# Tuning a nanobody against a DUF938 protein

The target is a DUF938 domain-containing protein from Rhodobacterales.

Target sequence: MKKPLILPDSPHLKDQTGDGRLHAPSAARNQEPIAEVLAQILPERGDVLELASGTGQHICAFAARWPDLTWQPSDVEDDRLDSVGAWGREAKLANLREAIRLDAVGGWDALGKTYDFIYVVNLLHLISDDQAAAVLSGMAGALSPGGQVMIYGPFSDNSAFRSEGDASFHSSLQSQDPEIGYKDSQWVLSRLEAAGLKDLSERQMPANNLILYAVKSSCS

Its site is made mostly of helices and loops, with charged, polar and hydrophobic side chains on offer. The binder is a nanobody, numbered sequentially along its chain rather than by an antibody scheme.

Starting binder: QVQLQESGGGLVEAGGSLRLSCLGSGLNLALYDVGWFRQAPGKEREFVASINLRDGSTNYADSVKGRFTISRDNAKNTVYLQMSSLKPEDTAVYYCAGDRGSIAAVWGQGTQVTVSS

Computed backbone of the complex, before any changes:
Amino acid sequence: MKKPLILPDSPHLKDQTGDGRLHAPSAARNQEPIAEVLAQILPERGDVLELASGTGQHICAFAARWPDLTWQPSDVEDDRLDSVGAWGREAKLANLREAIRLDAVGGWDALGKTYDFIYVVNLLHLISDDQAAAVLSGMAGALSPGGQVMIYGPFSDNSAFRSEGDASFHSSLQSQDPEIGYKDSQWVLSRLEAAGLKDLSERQMPANNLILYAVKSSCS
Amino acid sequence: QVQLQESGGGLVEAGGSLRLSCLGSGLNLALYDVGWFRQAPGKEREFVASINLRDGSTNYADSVKGRFTISRDNAKNTVYLQMSSLKPEDTAVYYCAGDRGSIAAVWGQGTQVTVSS
Repeated sequence: MKKPLILPDSPHLKDQTGDGRLHAPSAARNQEPIAEVLAQILPERGDVLELASGTGQHICAFAARWPDLTWQPSDVEDDRLDSVGAWGREAKLANLREAIRLDAVGGWDALGKTYDFIYVVNLLHLISDDQAAAVLSGMAGALSPGGQVMIYGPFSDNSAFRSEGDASFHSSLQSQDPEIGYKDSQWVLSRLEAAGLKDLSERQMPANNLILYAVKSSCS
Repeated sequence: QVQLQESGGGLVEAGGSLRLSCLGSGLNLALYDVGWFRQAPGKEREFVASINLRDGSTNYADSVKGRFTISRDNAKNTVYLQMSSLKPEDTAVYYCAGDRGSIAAVWGQGTQVTVSS
């Protein structure tokens, strides 16, 4: 039986505008670097699923920038779903769908459709290895033929931390829950490959993060 | 009690300089990604600069590259934003914010910077 997705607490995400929109500093910081990569890889048209949308800052900005794509936010937490809704109401974008409740670990059967692009930002280090494997498998299974997956966040490389600060952050995560922490980038890529995805790659990102990427074959 | 306190804002003429400070209380800023953000009246809050807890690397918004420098003094538990060649467009409330990889975030109350022409 799969354990439901339970993220660590984030007690400092406060409504600073009074209109229901939560703000995350990390989302504001990494929005443009991620958008620069998206400009190189997004399809011209299609459906995009964001997992663990958090505050909704990213997907609202991206939906505004790429109006020919249809953007589907998702999360599990009520305050996050409410924040995504508040961002969407302010943005007034025809191509941004209402957020859905999606447990990225075990909720894939209820999804009922496939997507041309699926991405997640800053999730895998906050969940267990078994949960991460389930997320990766679910993403691969929900891709349409020719679809793409993108994963952004901090990772280890060949079981080595890429800085002392990464080692410290990983230890901090494990002190909260010994089952969570950094995933190895090679492990993630190998899971995507085992799920049948190809064209595996990684890119260096600011703040010592990575983008991990793979493509589902167009041929069925 | 965990908080961030910005200081160093004020009125300055175009072309001038200011240094903003972000002091941590009840948290060790060396364990946080720390960033500066700004919000002008009627506009969305935008990213200005950040310093990564993990490798000390810095990142800047294009609008401030070459003019602003973020730095950290861990002994004083303080992060700085050195602003030079200031323009009227830099007028905003500047916020310091810290997070630990999206699991803990804290915002300061803000400090006003006004650049006169």

All structures and outcomes here are computed, and no binding was measured. Each variant carries one binder mutation and is compared with the incumbent, the best design so far.

## 1. Asp55 to Val

Is Asp55 to Val a gain-of-affinity substitution?

Result: Yes, predicted affinity improves. In CDR2, Asp55 only grazes the target's Ser163 and Asn208, whereas valine packs against Ala207 and Asn208. The binder's Leu31 also gains packing on target Ser168 and Phe169, although some framework contacts go. A small hydrophobic group seems to fit this surface better than a carboxylate without a partner. Val55 joins the incumbent.

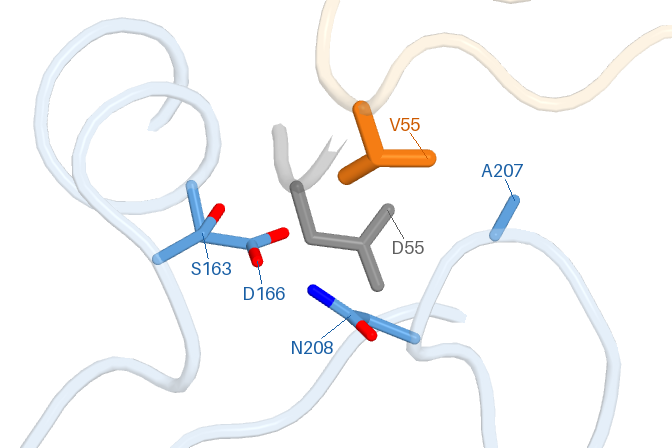
Asp55 (gray) to Val (orange), with the target's Ser163, Asp166, Ala207 and Asn208 in blue. These views use one predicted model apiece and draw its polar contacts as dashes; the description keeps to bonds found in a majority of the models.

## 2. Asn52 to Gly

Is binding to the target diminished in the Asn52 to Gly variant?

Result: Yes, it is predicted to be greatly diminished. Asn52 in CDR2 rests against the target's Arg29 and Ala207, while glycine scarcely reaches Arg29. The binder's Ser57 also loses its hydrogen bond to the Ala207 backbone. Removing the side chain probably leaves a gap and loosens the loop.

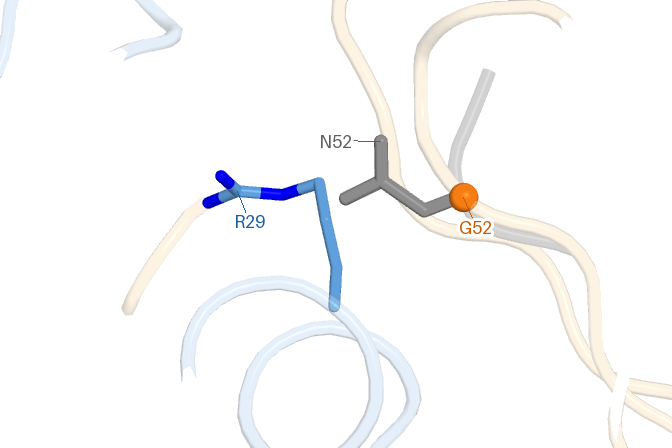
Asn52 to Gly beside target Arg29, with the old binder laid onto the new pose.

## 3. Asp99 to Gly

Is binding tighter, looser or the same with Asp99 to Gly?

Result: Much looser, by prediction. Asp99 in CDR3 packs on the target's Ala24, Pro25 and Ser26, and hydrogen-bonds to both the backbone and side chain of Ser26. With glycine, the binder cannot be placed reliably, which suggests that the aspartate anchors it.

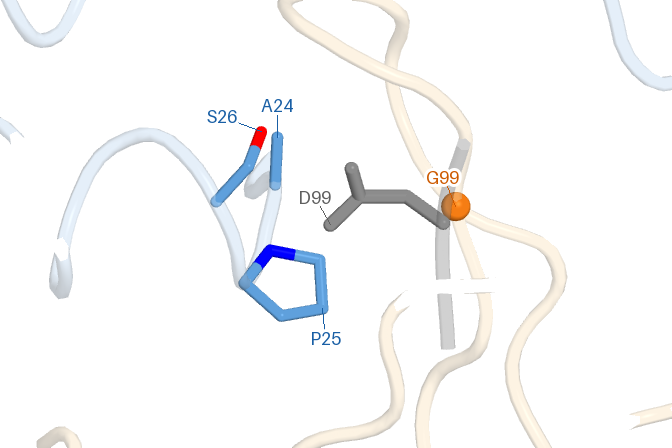
Asp99 to Gly, with target Ala24, Pro25 and Ser26.

## 4. Ile103 to Arg

After Ile103 to Arg, does the binder attach better?

Result: No, it is expected to attach about as before. Ile103 in CDR3 packs on target Asp9. Arginine reaches a different patch, forming salt bridges with the target's Asp75 and Glu77 but also approaching the like-charged Arg80. The binder's Gly101 and Ser102 lose hydrogen bonds, so gains and costs may cancel. The incumbent stays.

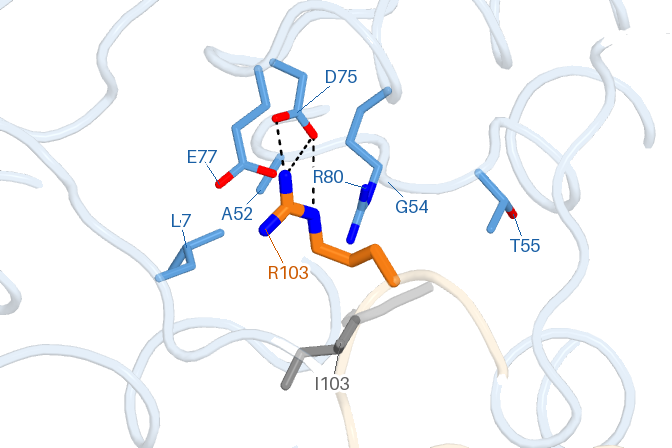
Ile103 to Arg, with target residues including Asp75, Glu77 and Arg80.

## 5. Ala104 to Thr

How would binding shift if the binder took on Ala104 to Thr?

Result: It would probably not shift, according to the prediction. Ala104 in CDR3 packs on the target's Leu13, while threonine only brushes Leu7, Asp9 and Arg80. The added hydroxyl finds no evident partner, and alanine is kept.

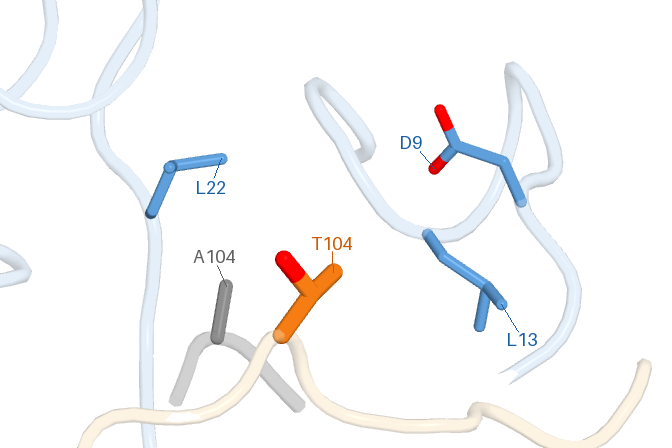
Ala104 to Thr, with target Asp9, Leu13 and Leu22.

## 6. Val106 to Ile

Does Val106 to Ile raise affinity?

Result: No, computed affinity is essentially unchanged. At the end of CDR3, valine skims the target's Pro11, and isoleucine skims Ser10 and Leu13. An extra carbon probably buries little at the rim of the interface. Valine stays.

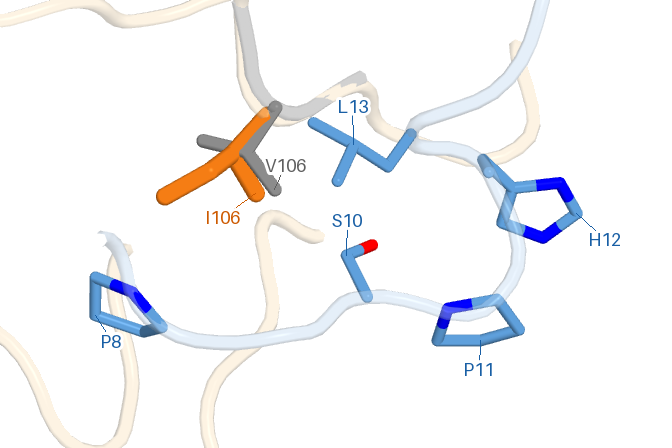
Val106 to Ile, with target Pro8 and Ser10 through Leu13.

## 7. Arg54 to Val

Is binding diminished in the Arg54 to Val variant?

Result: Yes, predicted binding falls sharply. Arg54 in CDR2 forms a salt bridge with the target's Asp166, packs on Gly165, Asp166 and Phe169, and hydrogen-bonds to Asn209 and the Ala207 backbone. Valine lacks the reach, charge and donor groups for this role, and no dependable complex emerges.

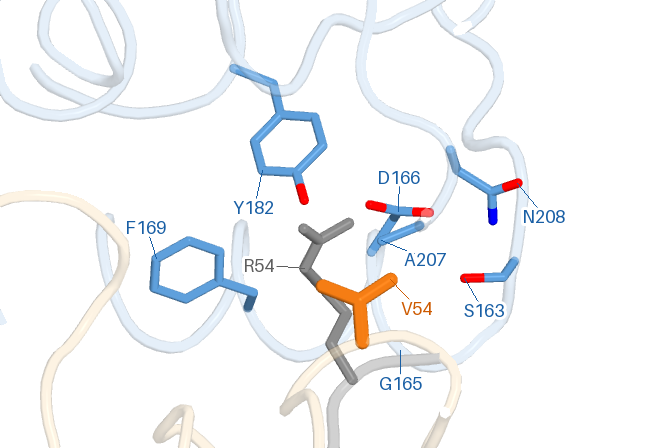
Arg54 to Val, with target residues including Asp166, Phe169 and Ala207.

## 8. Arg54 to Gly

What is the verdict on Arg54 to Gly: tighter, looser or the same?

Result: Far looser, as modelled. The binder's position is again uncertain. Glycine has no branched side chain to clash, so the likely problem in both variants is the loss of arginine's network around target Asp166.

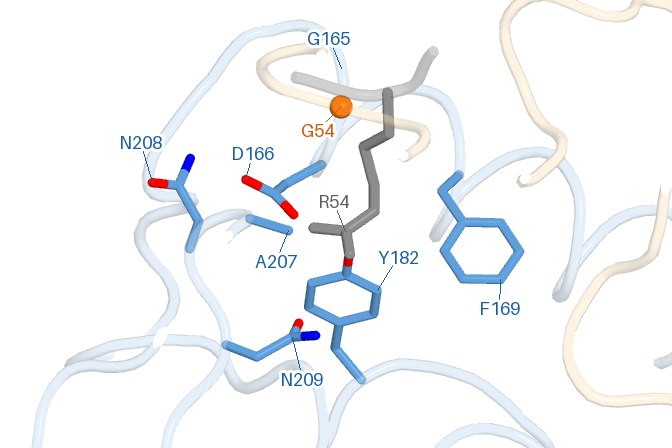
Arg54 to Gly, laid onto the earlier design's pose, with target residues including Asp166, Phe169 and Asn209.

## 9. Val106 to Asn

Does the binder attach better after Val106 to Asn?

Result: No, the prediction is about as before. Asparagine makes only glancing contact with target Leu13, much as valine does with Pro11. Polar and hydrophobic residues fare alike here, as befits a peripheral position. The incumbent stands.

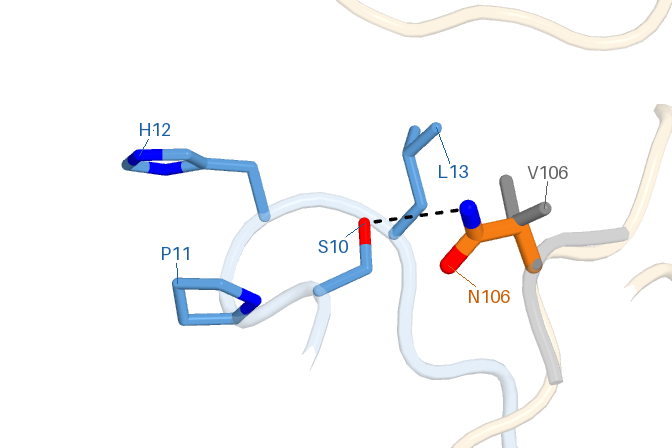
Val106 to Asn, with target Ser10, Pro11, His12 and Leu13.

## 10. Leu29 to Pro

How would binding shift with Leu29 to Pro?

Result: It is predicted to strengthen. The binder's Leu29, in CDR1, has no consistent target contact, but proline packs on the target's Ser168 and Ser172. Along the loop, Leu31 gives up contacts while Tyr32 settles against target Ser26 and Asn122, hydrogen-bonding to the latter. Proline's constrained backbone probably reshapes CDR1. Pro29 is carried forward.

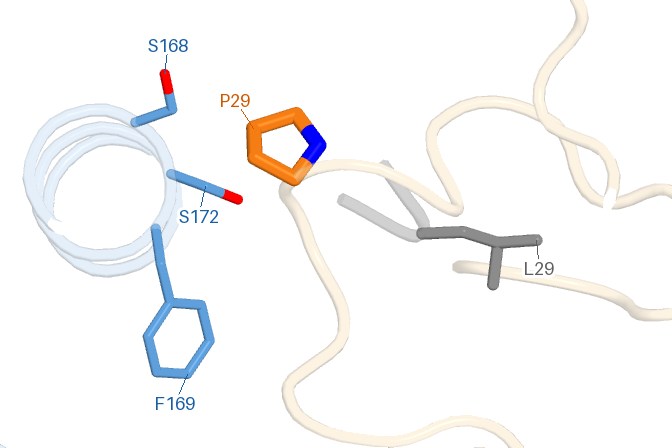
Leu29 to Pro near target Ser168, Phe169 and Ser172, with the old binder laid onto the new pose.

## 11. Pro29 to Ile

Is Pro29 to Ile a gain-of-affinity substitution?

Result: No, it reduces predicted affinity. Isoleucine, like leucine, holds no lasting contact with the target, and the binder's Tyr32 lets go of target Ser26 and Asn122. This reversal points to loop shape, more than hydrophobicity, as proline's contribution.

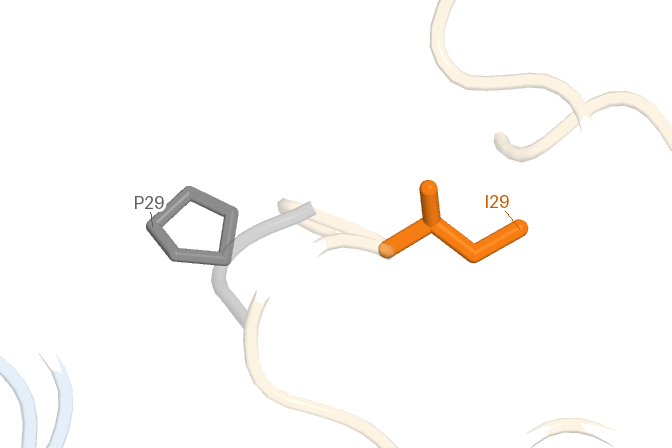
Pro29 to Ile, with the old binder laid onto the new pose and no target residue close enough to draw.

## 12. Arg100 to Tyr

Is binding diminished in the Arg100 to Tyr variant?

Result: No, predicted binding is enhanced. Both residues hydrogen-bond through their CDR3 backbone to the target's His125. Arginine also hydrogen-bonds to Gln176, whereas tyrosine packs against Gln176 and Phe169. The binder's Ala104 gains a backbone hydrogen bond with target His23. An aromatic ring appears to suit this uncharged patch. Tyr100 joins the incumbent.

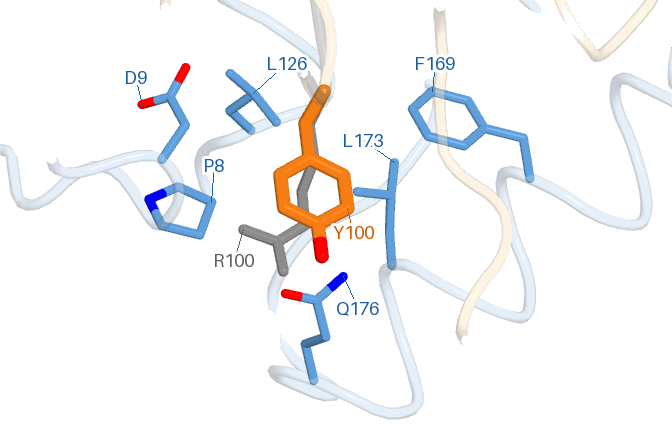
Arg100 to Tyr, with target residues including Leu126, Phe169, Leu173 and Gln176.

## 13. Ala104 to Tyr

Does Ala104 to Tyr make binding tighter, looser or the same?

Result: Looser, by prediction. Tyrosine packs on the target's Leu7 and Arg80 and hydrogen-bonds to Arg80, but alanine's backbone bond with His23 disappears. The binder's Tyr100 and Ile103 also lose packing. The bulky ring may gain its contacts by displacing the loop.

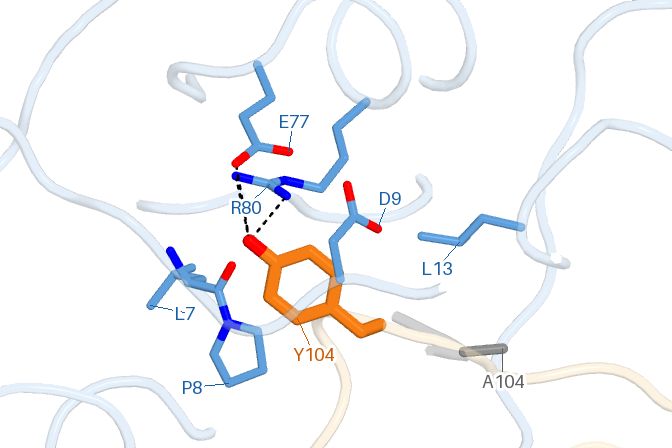
Ala104 to Tyr near target residues including Leu7 and Arg80, with the old binder laid onto the new pose.

## 14. Ile103 to Gly

After Ile103 to Gly, does the binder attach better?

Result: No, it is modelled as attaching about as before. Ile103 now packs on the target's Asp9, Leu22, Gly54, Thr55 and Arg80, a patch that glycine hardly reaches. The binder's Pro29 and Tyr100 pick up some packing, but the contacts do not fully explain the tolerance. Isoleucine stays.

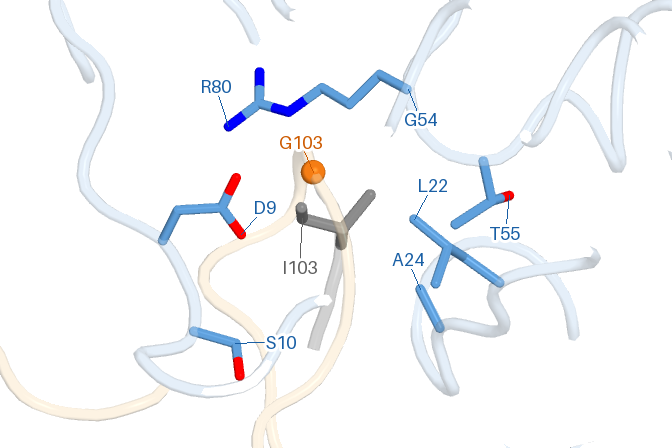
Ile103 to Gly, with target residues including Asp9, Leu22, Thr55 and Arg80.

## 15. Gly35 to Val

How would binding shift if the binder took on Gly35 to Val?

Result: It is expected to weaken greatly. Gly35, at the end of CDR1, lies just within reach of target Pro25. Valine packs against that proline, but the binder shifts: its Asp33 loses Pro25, and its Tyr32 loses the hydrogen bond to target Asn122. Glycine probably leaves room that Pro25 needs.

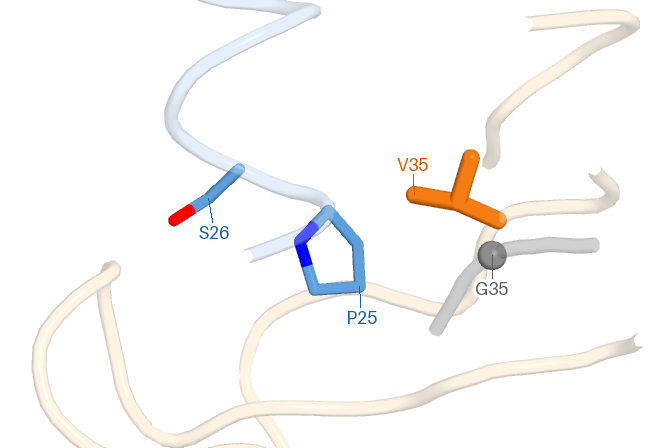
Gly35 to Val, with target Pro25 and Ser26.

## 16. Gly101 to Asp

Does Gly101 to Asp raise affinity?

Result: No, computed affinity drops steeply. The backbone of Gly101 in CDR3 hydrogen-bonds to the target's Ser26 and Asn122. Aspartate instead packs on Asn122, His125 and Phe169 and bonds to His125, while the binder's Tyr100 loses its own bond to that histidine. A charged side chain in this tight space likely disrupts the backbone's fit.

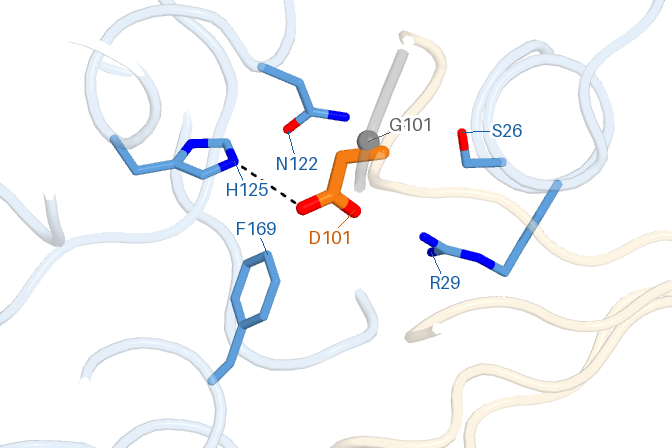
Gly101 to Asp, with target Ser26, Arg29, Asn122, His125 and Phe169.

## 17. Asp99 to Thr

Is binding diminished in the Asp99 to Thr variant?

Result: Yes, severely, in the prediction. Asp99 still packs on the target's Pro25 and Ser26 and hydrogen-bonds to Ser26. Threonine, like glycine, yields no trustworthy placement. A hydroxyl apparently cannot stand in for the carboxylate's charge and geometry.

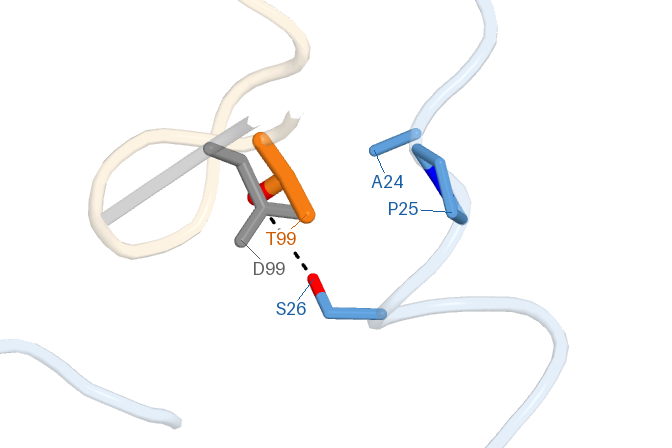
Asp99 to Thr, with target Ala24, Pro25 and Ser26.

## The resulting design

The best design is the variant from trial 12, combining Asp55 to Val, Leu29 to Pro and Arg100 to Tyr. It is predicted to bind far better than the starting nanobody, with a confidently modelled interface.

Final binder: QVQLQESGGGLVEAGGSLRLSCLGSGLNPALYDVGWFRQAPGKEREFVASINLRVGSTNYADSVKGRFTISRDNAKNTVYLQMSSLKPEDTAVYYCAGDYGSIAAVWGQGTQVTVSS

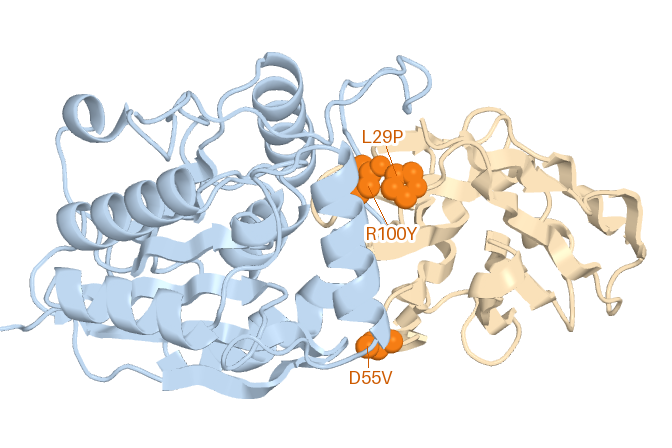
The final complex, with the target pale blue, the binder pale orange and the side chains that differ from the start as orange spheres.

## What this target wants

The predictions favor keeping two charged anchors on the binder: Asp99 against target Ser26, and Arg54 against target Asp166. Asn52 appears to support the fit beside target Arg29 and Ala207. Around these, they favor a small hydrophobic residue at binder position 55, a loop-shaping proline at 29, and an aromatic ring at 100 facing target Phe169 and Gln176.

They also favor glycine at binder positions 35 and 101 and a small residue at 104. Positions 103 and 106 tolerate the changes tried, with no clear gain. Avoid shortening the anchors or adding bulk where the backbone lies close to the target, since a new side-chain contact can cost the loop its existing fit.